The target was a Clan AA aspartic protease from Archaeoglobales.

Target sequence, possibly a single domain: MKFFPLVEFPCLGIKVENAFTGKRYPESGEVVAIIDTGYEGFLMLPEDIFTQLEFSKLSMSERTLLMPDGRILKTKGTYGFVIVNDYRVDGFIETSEIGEVILGLEFLSNFRITFDFCLKRLEIDTC

Starting nanobody (VHH), numbered sequentially along the chain: QVQLQESGGGLVQAGGSLRLSCAASGSTSGIILMGWYRQAPGKQRELLASITFRGNPIYADSVKDRFTISRDNAKNTVYLQINSLKPEDTAVYYCNSKNTRLVENEQSYWGQGTQVTVSS

Modelled complex:
């Protein structure tokens, strides 16, 4: 894995891929995902991105998540790929009313991650 | 090179069950996804289910109730369990694998297929 710039908020450039159809978002470049250790899942997507990836063609599961503010959030999703630095990682990709691209603990658990606020960089290594 | 060998097809009465197997051999360490397709006479090849190398299953919406995909890592084998078989399930069933973790140089391999025939 490589070093990534760390700004005031932990973020990561990714692509998302529907493993079934091969559809990817974005088609070129990357989308910025927020790294949020308060989210227990793998990847949360805004509904418009989730739809663009054609996940509605797949059998989906529902999840119930407890948000840090005590709200209960219901999601729907299926398995797919997150692509980081051209490397695929599979996990449960879900959507809800939240309009952000968020990577959670199920994603982070695949890696050794170092936040270096002194050097303003983020390092991701495989375990 | 990955070689895929399907087995478990045959003639089955409607309402029965069948378990298809796909054994992978060769350069299998790079496989990220294996899947089952079928093709009935005169129809397009249809993706049914896939499973990631971590064991995460993915199903087409059309087959979610009767089909179960699973894998045995020790045997490099993926299974498709088909329950409550219907005459409409009559087709050649194909195994497919995708062999690279990197987006560049992605490779895809197919088995020869196994015939499933469901009698009414």
């Amino acid at each position: 894995m490589k070093f990534f710039p760390l700004v005031e908020f932990p973020c990561l450039g990714i692509k998302v891929e529907n493993a079934f159809t091969g559809k990817r978002y974005p088609e070129s470049g990357e989308v910025v995902a927020i790294i949020d250790t308060g989210y227990e899942g793998f990847l949360m997507l805004p509904e418009d991105i989730f739809t663009q990836l054609e996940f509605s063609k797949l059998s989906m599961s529902e999840r119930t998540l407890l948000m840090p503010d005590g709200r209960i959030l219901k999601t729907k999703g299926t398995y797919g790929f997150v692509i980081v630095n051209d490397y695929r990682v599979d996990g449960f990709i879900e959507t809800s009313e939240i309009g952000e691209v968020i990577l959670g603990l199920e994603f982070l658990s695949n890696f050794r991650i170092t936040f270096d606020f002194c050097l303003k960089r983020l390092e991701i290594d495989t375990c | 090179q990955v070689q895929l060998q399907e087995s478990g097809g045959g003639l089955v009465q409607a309402g029965g069950s069948l378990r298809l197997s796909c054994a992978a051999s060769g350069s299998t360490s790079g496989i990220i996804l294996m899947g089952w397709y079928r093709q009935a006479p005169g129809k397009q090849r249809e993706l049914l289910a896939s499973i990631t190398f971590r064991g995460n299953p993915i199903y087409a919406d059309s087959v979610k109730d009767r089909f179960t995909i699973s894998r045995d890592n020790a045997k490099n084998t993926v299974y498709l369990q088909i329950n409550s078989l219907k005459p409409e399930d009559t087709a050649v069933y194909y195994c497919n694998s995708k062999n690279t973790r990197l987006v560049e140089n992605e490779q895809s391999y197919w088995g020869q297929g196994t015939q499933v025939t469901v009698s009414s």

All the structures and binding effects here were computed, and none was measured.

## Variant 1: L33->A/T100->H

According to the prediction, L33->A/T100->H made the binder far worse at holding the target. In CDR1, L33 had grazed the target's A19 and F81, and alanine lost that touch. In CDR3, histidine brushed target R88 much as threonine had. Such small changes hardly explained so large a drop, and the starting sequence remained our baseline.

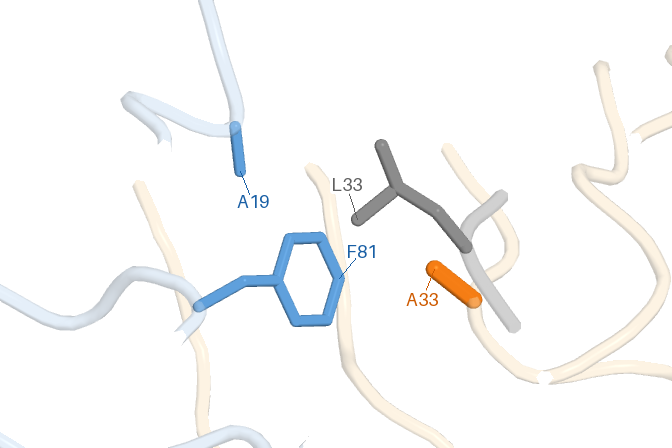
L33->A beside target A19 and F81, with the old side chain gray, the new one orange and target residues blue. Throughout, dashed lines are the polar contacts of just the one model drawn; the discussion ignores those that don't recur across predictions.

## Variant 2: T52->R/V103->L

T52->R/V103->L yielded a far looser predicted binder, with no reliable placement on the target. In the baseline, T52 of CDR2 had nestled against target F81 and hydrogen-bonded to D90, while V103 of CDR3 lay against target I83, D86 and R88. Arginine may have been too long for threonine's space, though the leucine could not be cleared of blame.

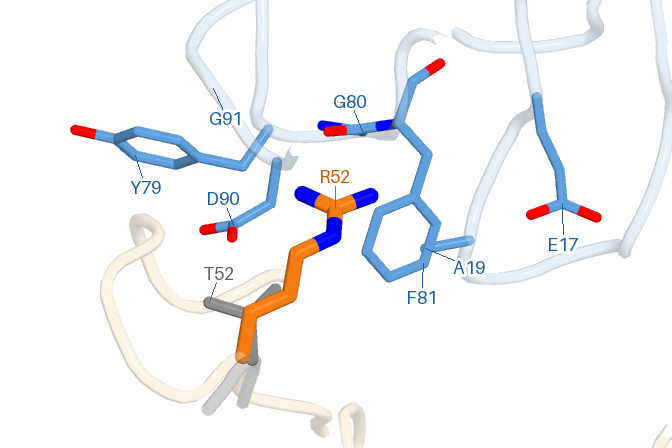
T52->R laid onto the earlier design's pose, near target residues including Y79, F81 and D90.

## Variant 3: I32->F

I32->F was expected to raise affinity for the target. The CDR1 isoleucine had rested on target R88 alone, whereas phenylalanine reached F81 as well. A flat ring can lie against both an arginine and another aromatic ring, which plausibly explained the gain. The binder's R101 also picked up a hydrogen bond to target Y87. This variant became the baseline.

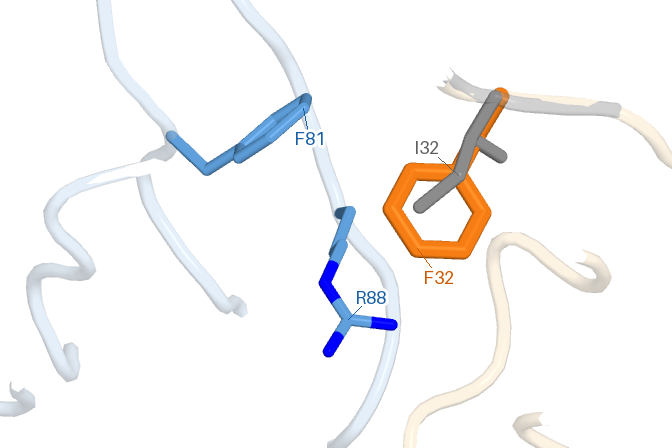
I32->F with target F81 and R88.

## Variant 4: T52->I/L102->Y

In the model, T52->I/L102->Y seemed to hurt badly. Tyrosine in CDR3 leaned on target Y87 just as leucine had. Isoleucine, however, lacked threonine's hydroxyl, and it lost both the hydrogen bond to target D90 and the contact with F81. The binder's R54 also gave up its bond to the D90 backbone, although its R101 gained a salt bridge to that aspartate. Suspicion fell on position 52, but the pair could not prove it.

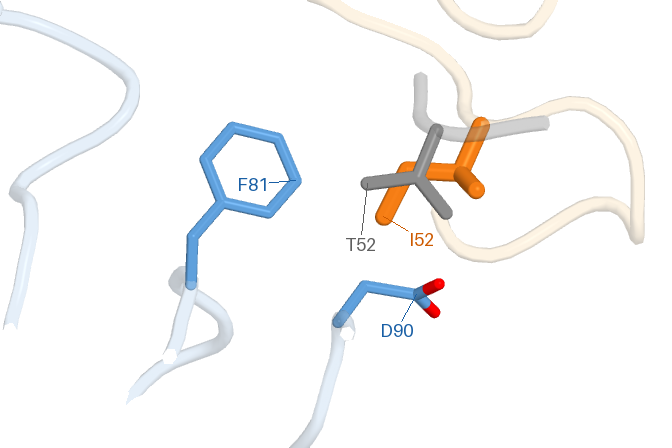
T52->I with target F81 and D90.

## Variant 5: L33->R

The prediction had L33->R making the binder far worse at holding the target. In the current baseline, this leucine sat against target F81, and with arginine there, no trustworthy complex emerged. The likely trouble was a long, charged side chain at a hydrophobic contact. Together with the earlier alanine variant, this suggested that both leucine's size and its greasiness mattered.

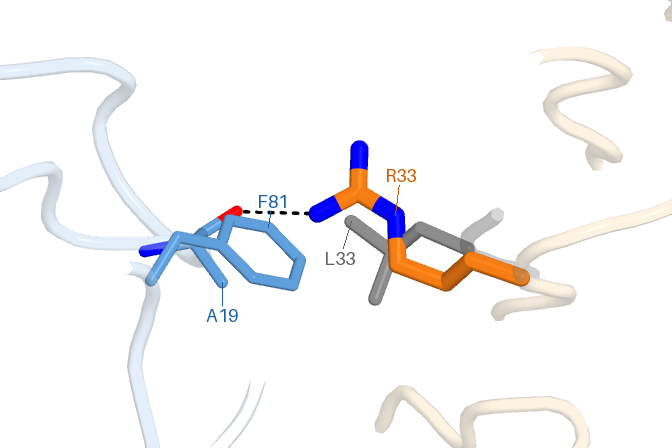
L33->R with target A19 and F81.

## Variant 6: P57->N

P57->N, applied to the baseline, yielded a binder predicted to be about equivalent. This CDR2 proline had only skimmed target Y79, and asparagine did the same. Apparently the interface depended little on proline's rigid ring. With nothing gained, proline stayed.

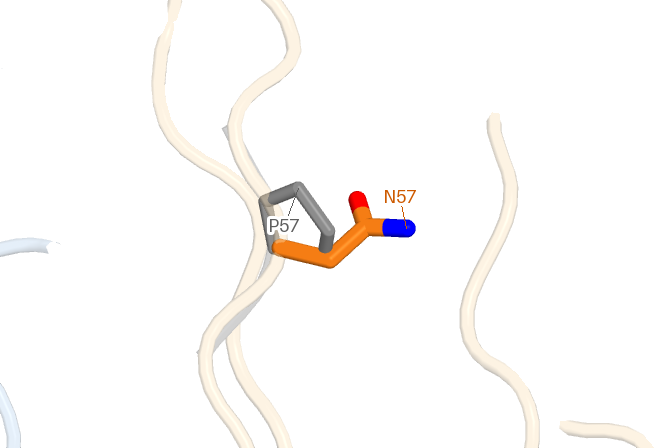
P57->N, with no target residue near enough to draw.

## Variant 7: F32->D/Y59->F

F32->D/Y59->F was expected to lower affinity. The binder's position 59 held target S59 through a main-chain hydrogen bond, which survived the loss of the hydroxyl. Aspartate at 32 still touched target F81, but it let go of R88 and brought a negative charge near D90. CDR3 also lost contacts with target Y87 and D86. Repulsion and the missing ring offered a reasonable explanation, though neither substitution was tried alone.

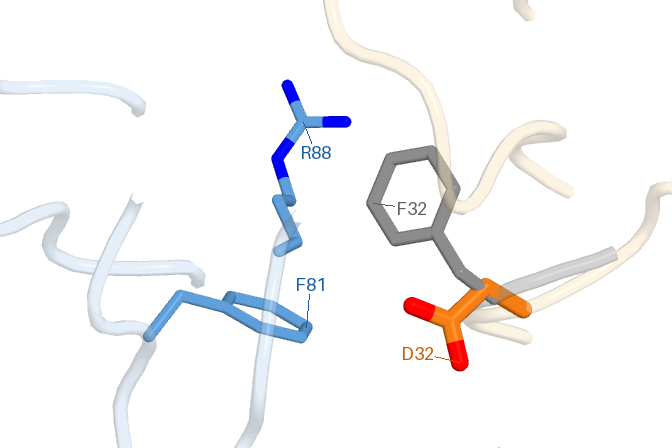
F32->D with target F81 and R88.

## Variant 8: L102->D

The L102->D change seemed to do nothing to predicted binding. Leucine had rested against target Y87, while aspartate only brushed target D86, and the binder's E104 lost a backbone hydrogen bond to D86. We could infer that a hydrophobic side chain was dispensable here. The baseline did not change.

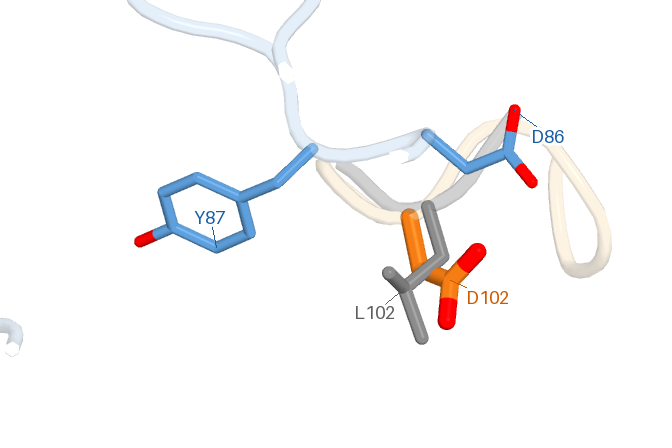
L102->D with target D86 and Y87.

## Variant 9: T52->K/V103->D

According to the prediction, T52->K/V103->D left the binder far worse at holding the target, with no dependable bound arrangement. You might have imagined lysine pairing with target D90, but like arginine it may not have fitted where threonine sat beside F81. Aspartate, meanwhile, put an acid where valine had touched target I83 and the acidic D86. Either substitution could have done the damage.

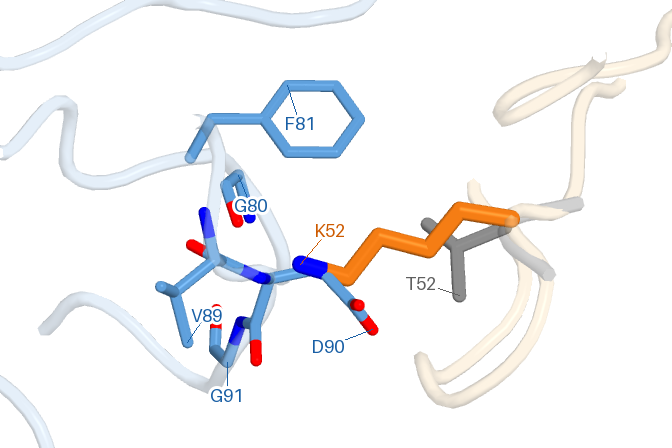
T52->K laid onto the earlier design's pose, near target residues including F81, V89 and D90.

## Variant 10: N56->S/V103->R

N56->S/V103->R yielded a looser binder in the model. Serine in CDR2 preserved asparagine's contact with target Y79 and its hydrogen bond to D90. Arginine, though, abandoned valine's place against target I83, D86 and R88 and ended up beside the target's like-charged R24. The main-chain bonds from CDR3 to D86 and R88 went too, making position 103 the likelier cause.

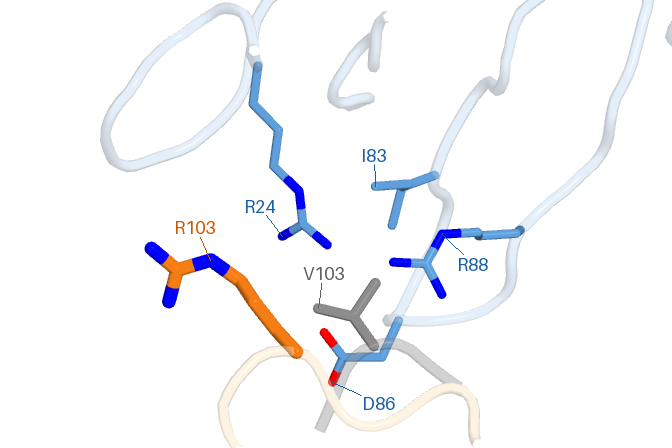
V103->R with target R24, I83, D86 and R88.

## Variant 11: N56->Q

N56->Q was expected to lower affinity for the target. Glutamine still lay against target Y79, but the hydrogen bond to D90 disappeared. The same amide, carried one carbon farther out, presumably missed the geometry that both asparagine and serine had managed.

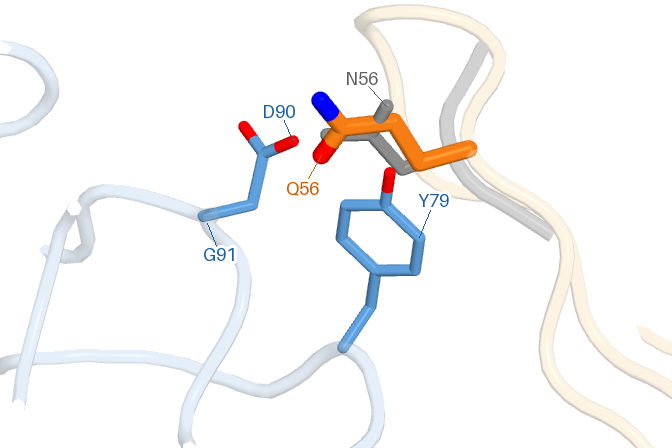
N56->Q with target Y79, D90 and G91.

## Variant 12: L102->D/E104->R

L102->D/E104->R seemed to help predicted binding. The binder's E104 had sat close to another acid, target D86, and arginine turned that repulsion into a salt bridge. The new D102 touched target Y87 and hydrogen-bonded to it, as the binder's R101 withdrew from that tyrosine. Because L102->D alone had been neutral on the same baseline, the arginine probably drove the gain, perhaps with the aspartate's support. Both substitutions entered the baseline, joining F32.

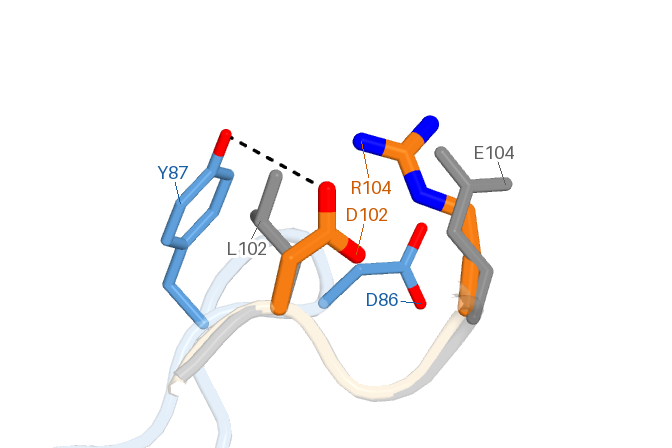
L102->D/E104->R with target D86 and Y87.

## Variant 13: Q107->E

By the prediction, Q107->E made the binder no better or worse at holding the target. Neither side chain at this CDR3 position made lasting contact, so the added charge probably had little to act on. Target Y87 traded the binder's D102 for its R101, and the substitution was not kept.

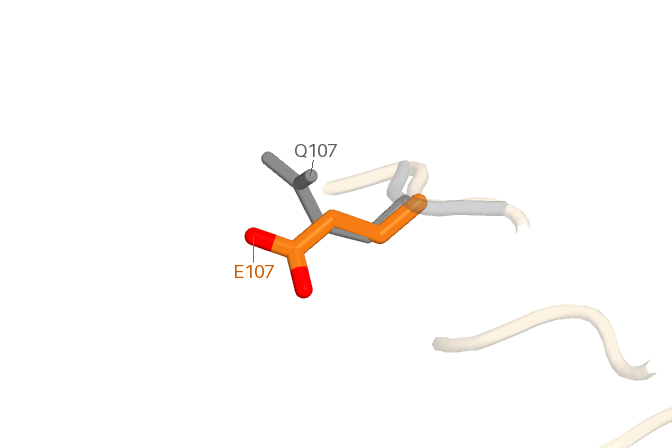
Q107->E, with no target residue near enough to draw.

## Variant 14: K98->R/T100->S

K98->R/T100->S yielded a binder computed to be on a par with the baseline. In CDR3, K98 had made no persistent contact, and arginine came near the target's positive R88 without an evident net cost. Serine retained threonine's backbone hydrogen bond to R88. Neither substitution was carried forward.

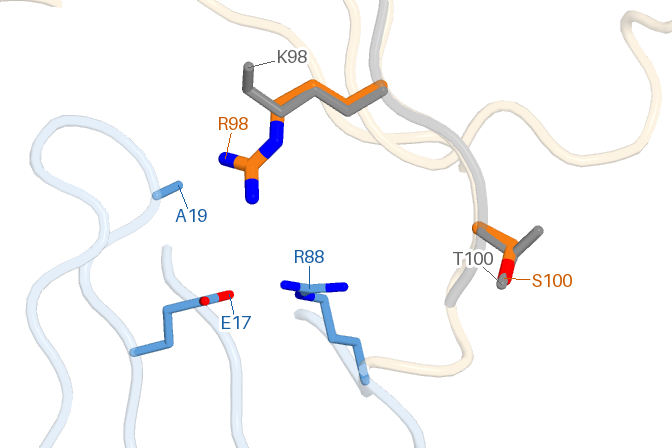
K98->R/T100->S with target E17, A19 and R88.

## Variant 15: T100->S

T100->S on its own was expected to leave affinity intact. The bond to target R88 came from the binder's backbone, so threonine's methyl group apparently mattered little. As in the preceding pair, binder R54 regained its bond to the target's D90 backbone while binder D102 lost its bond to Y87. Threonine stayed.

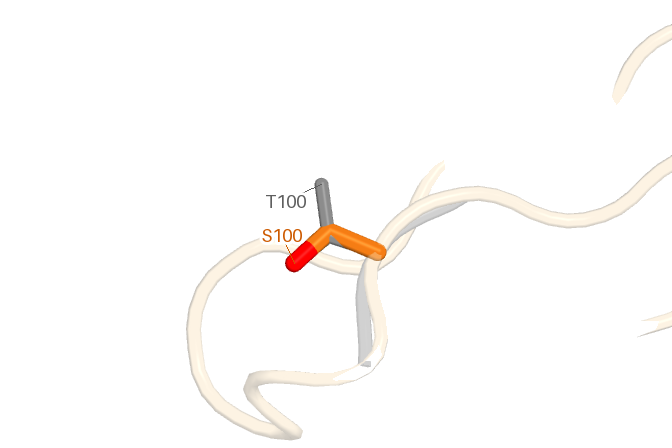
T100->S, with no target residue near enough to draw.

## Variant 16: V103->K

The V103->K change seemed to hurt modelled binding. Valine had touched target I83, D86 and R88 and paired its backbone with D86, whereas lysine held on to nothing consistently. The binder's T100 and R101 also lost their bonds to target R88. Echoing the arginine variant, this suggested that a positive charge near the target's R24 and R88 dislodged this stretch of CDR3.

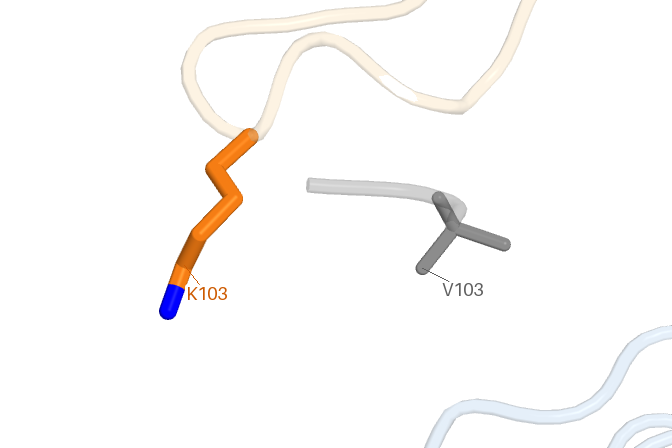
V103->K, with the old binder laid onto the new pose and no target residue near enough to draw.

## Variant 17: V103->W

According to the prediction, V103->W left the binder about as good at holding the target as before. Tryptophan preserved the contact with target I83 and the main-chain bond to D86. It added a hydrogen bond to D86 and reached target K15 and R24, but no longer lay against R88. The site thus appeared to tolerate bulk, pointing to charge as lysine's problem. Valine was retained.

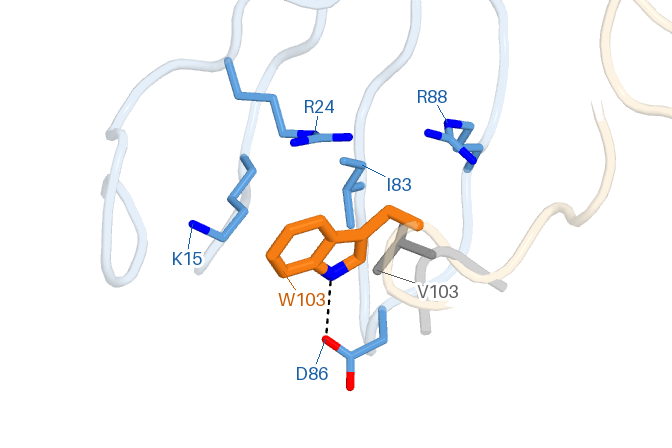
V103->W with target K15, R24, I83, D86 and R88.

## The resulting design

The best design overall was variant 12, carrying I32->F/L102->D/E104->R relative to the start. It was predicted to bind far better than the starting nanobody, with a confidently modelled interface.

Its sequence: QVQLQESGGGLVQAGGSLRLSCAASGSTSGIFLMGWYRQAPGKQRELLASITFRGNPIYADSVKDRFTISRDNAKNTVYLQINSLKPEDTAVYYCNSKNTRDVRNEQSYWGQGTQVTVSS

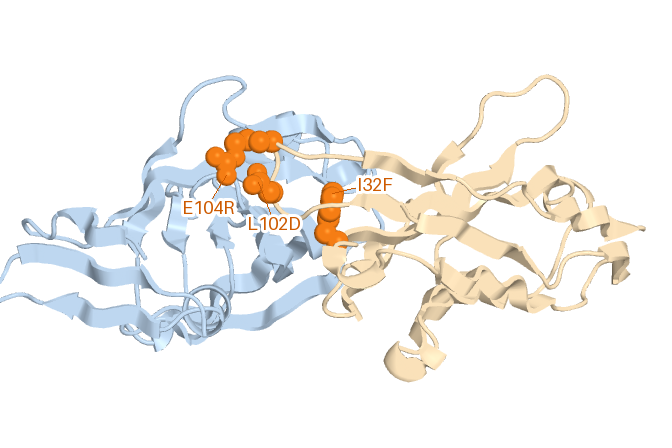
The whole final complex, with the target pale blue, the binder pale orange and the side chains from I32->F/L102->D/E104->R as orange spheres.

So what did this target want? Around its F81 and R88, the predictions favored an aromatic ring at binder position 32, with leucine beside it at 33. Around its D90, they favored short hydrogen-bonding side chains, threonine at 52 and asparagine at 56, alongside a salt bridge from binder R54. Binder L47, I58 and A60 covered a hydrophobic patch of target F20, L58 and Y79, though they, like R54, were never varied.

Along the target's D86 to R88, the predictions favored a CDR3 that kept its main-chain hydrogen bonds, with a hydrophobic residue at 103 and arginine at 104 facing D86. Binder positions 57, 100, 102 and 107 each tolerated the single substitution tried there.

What the predictions disfavored was arginine at 33, a longer amide at 56 and positive charge at 103. On the weaker evidence of paired substitutions, they also argued against an acid at 32 or 103, and against trading the small hydroxyl-bearing T52 for a larger side chain.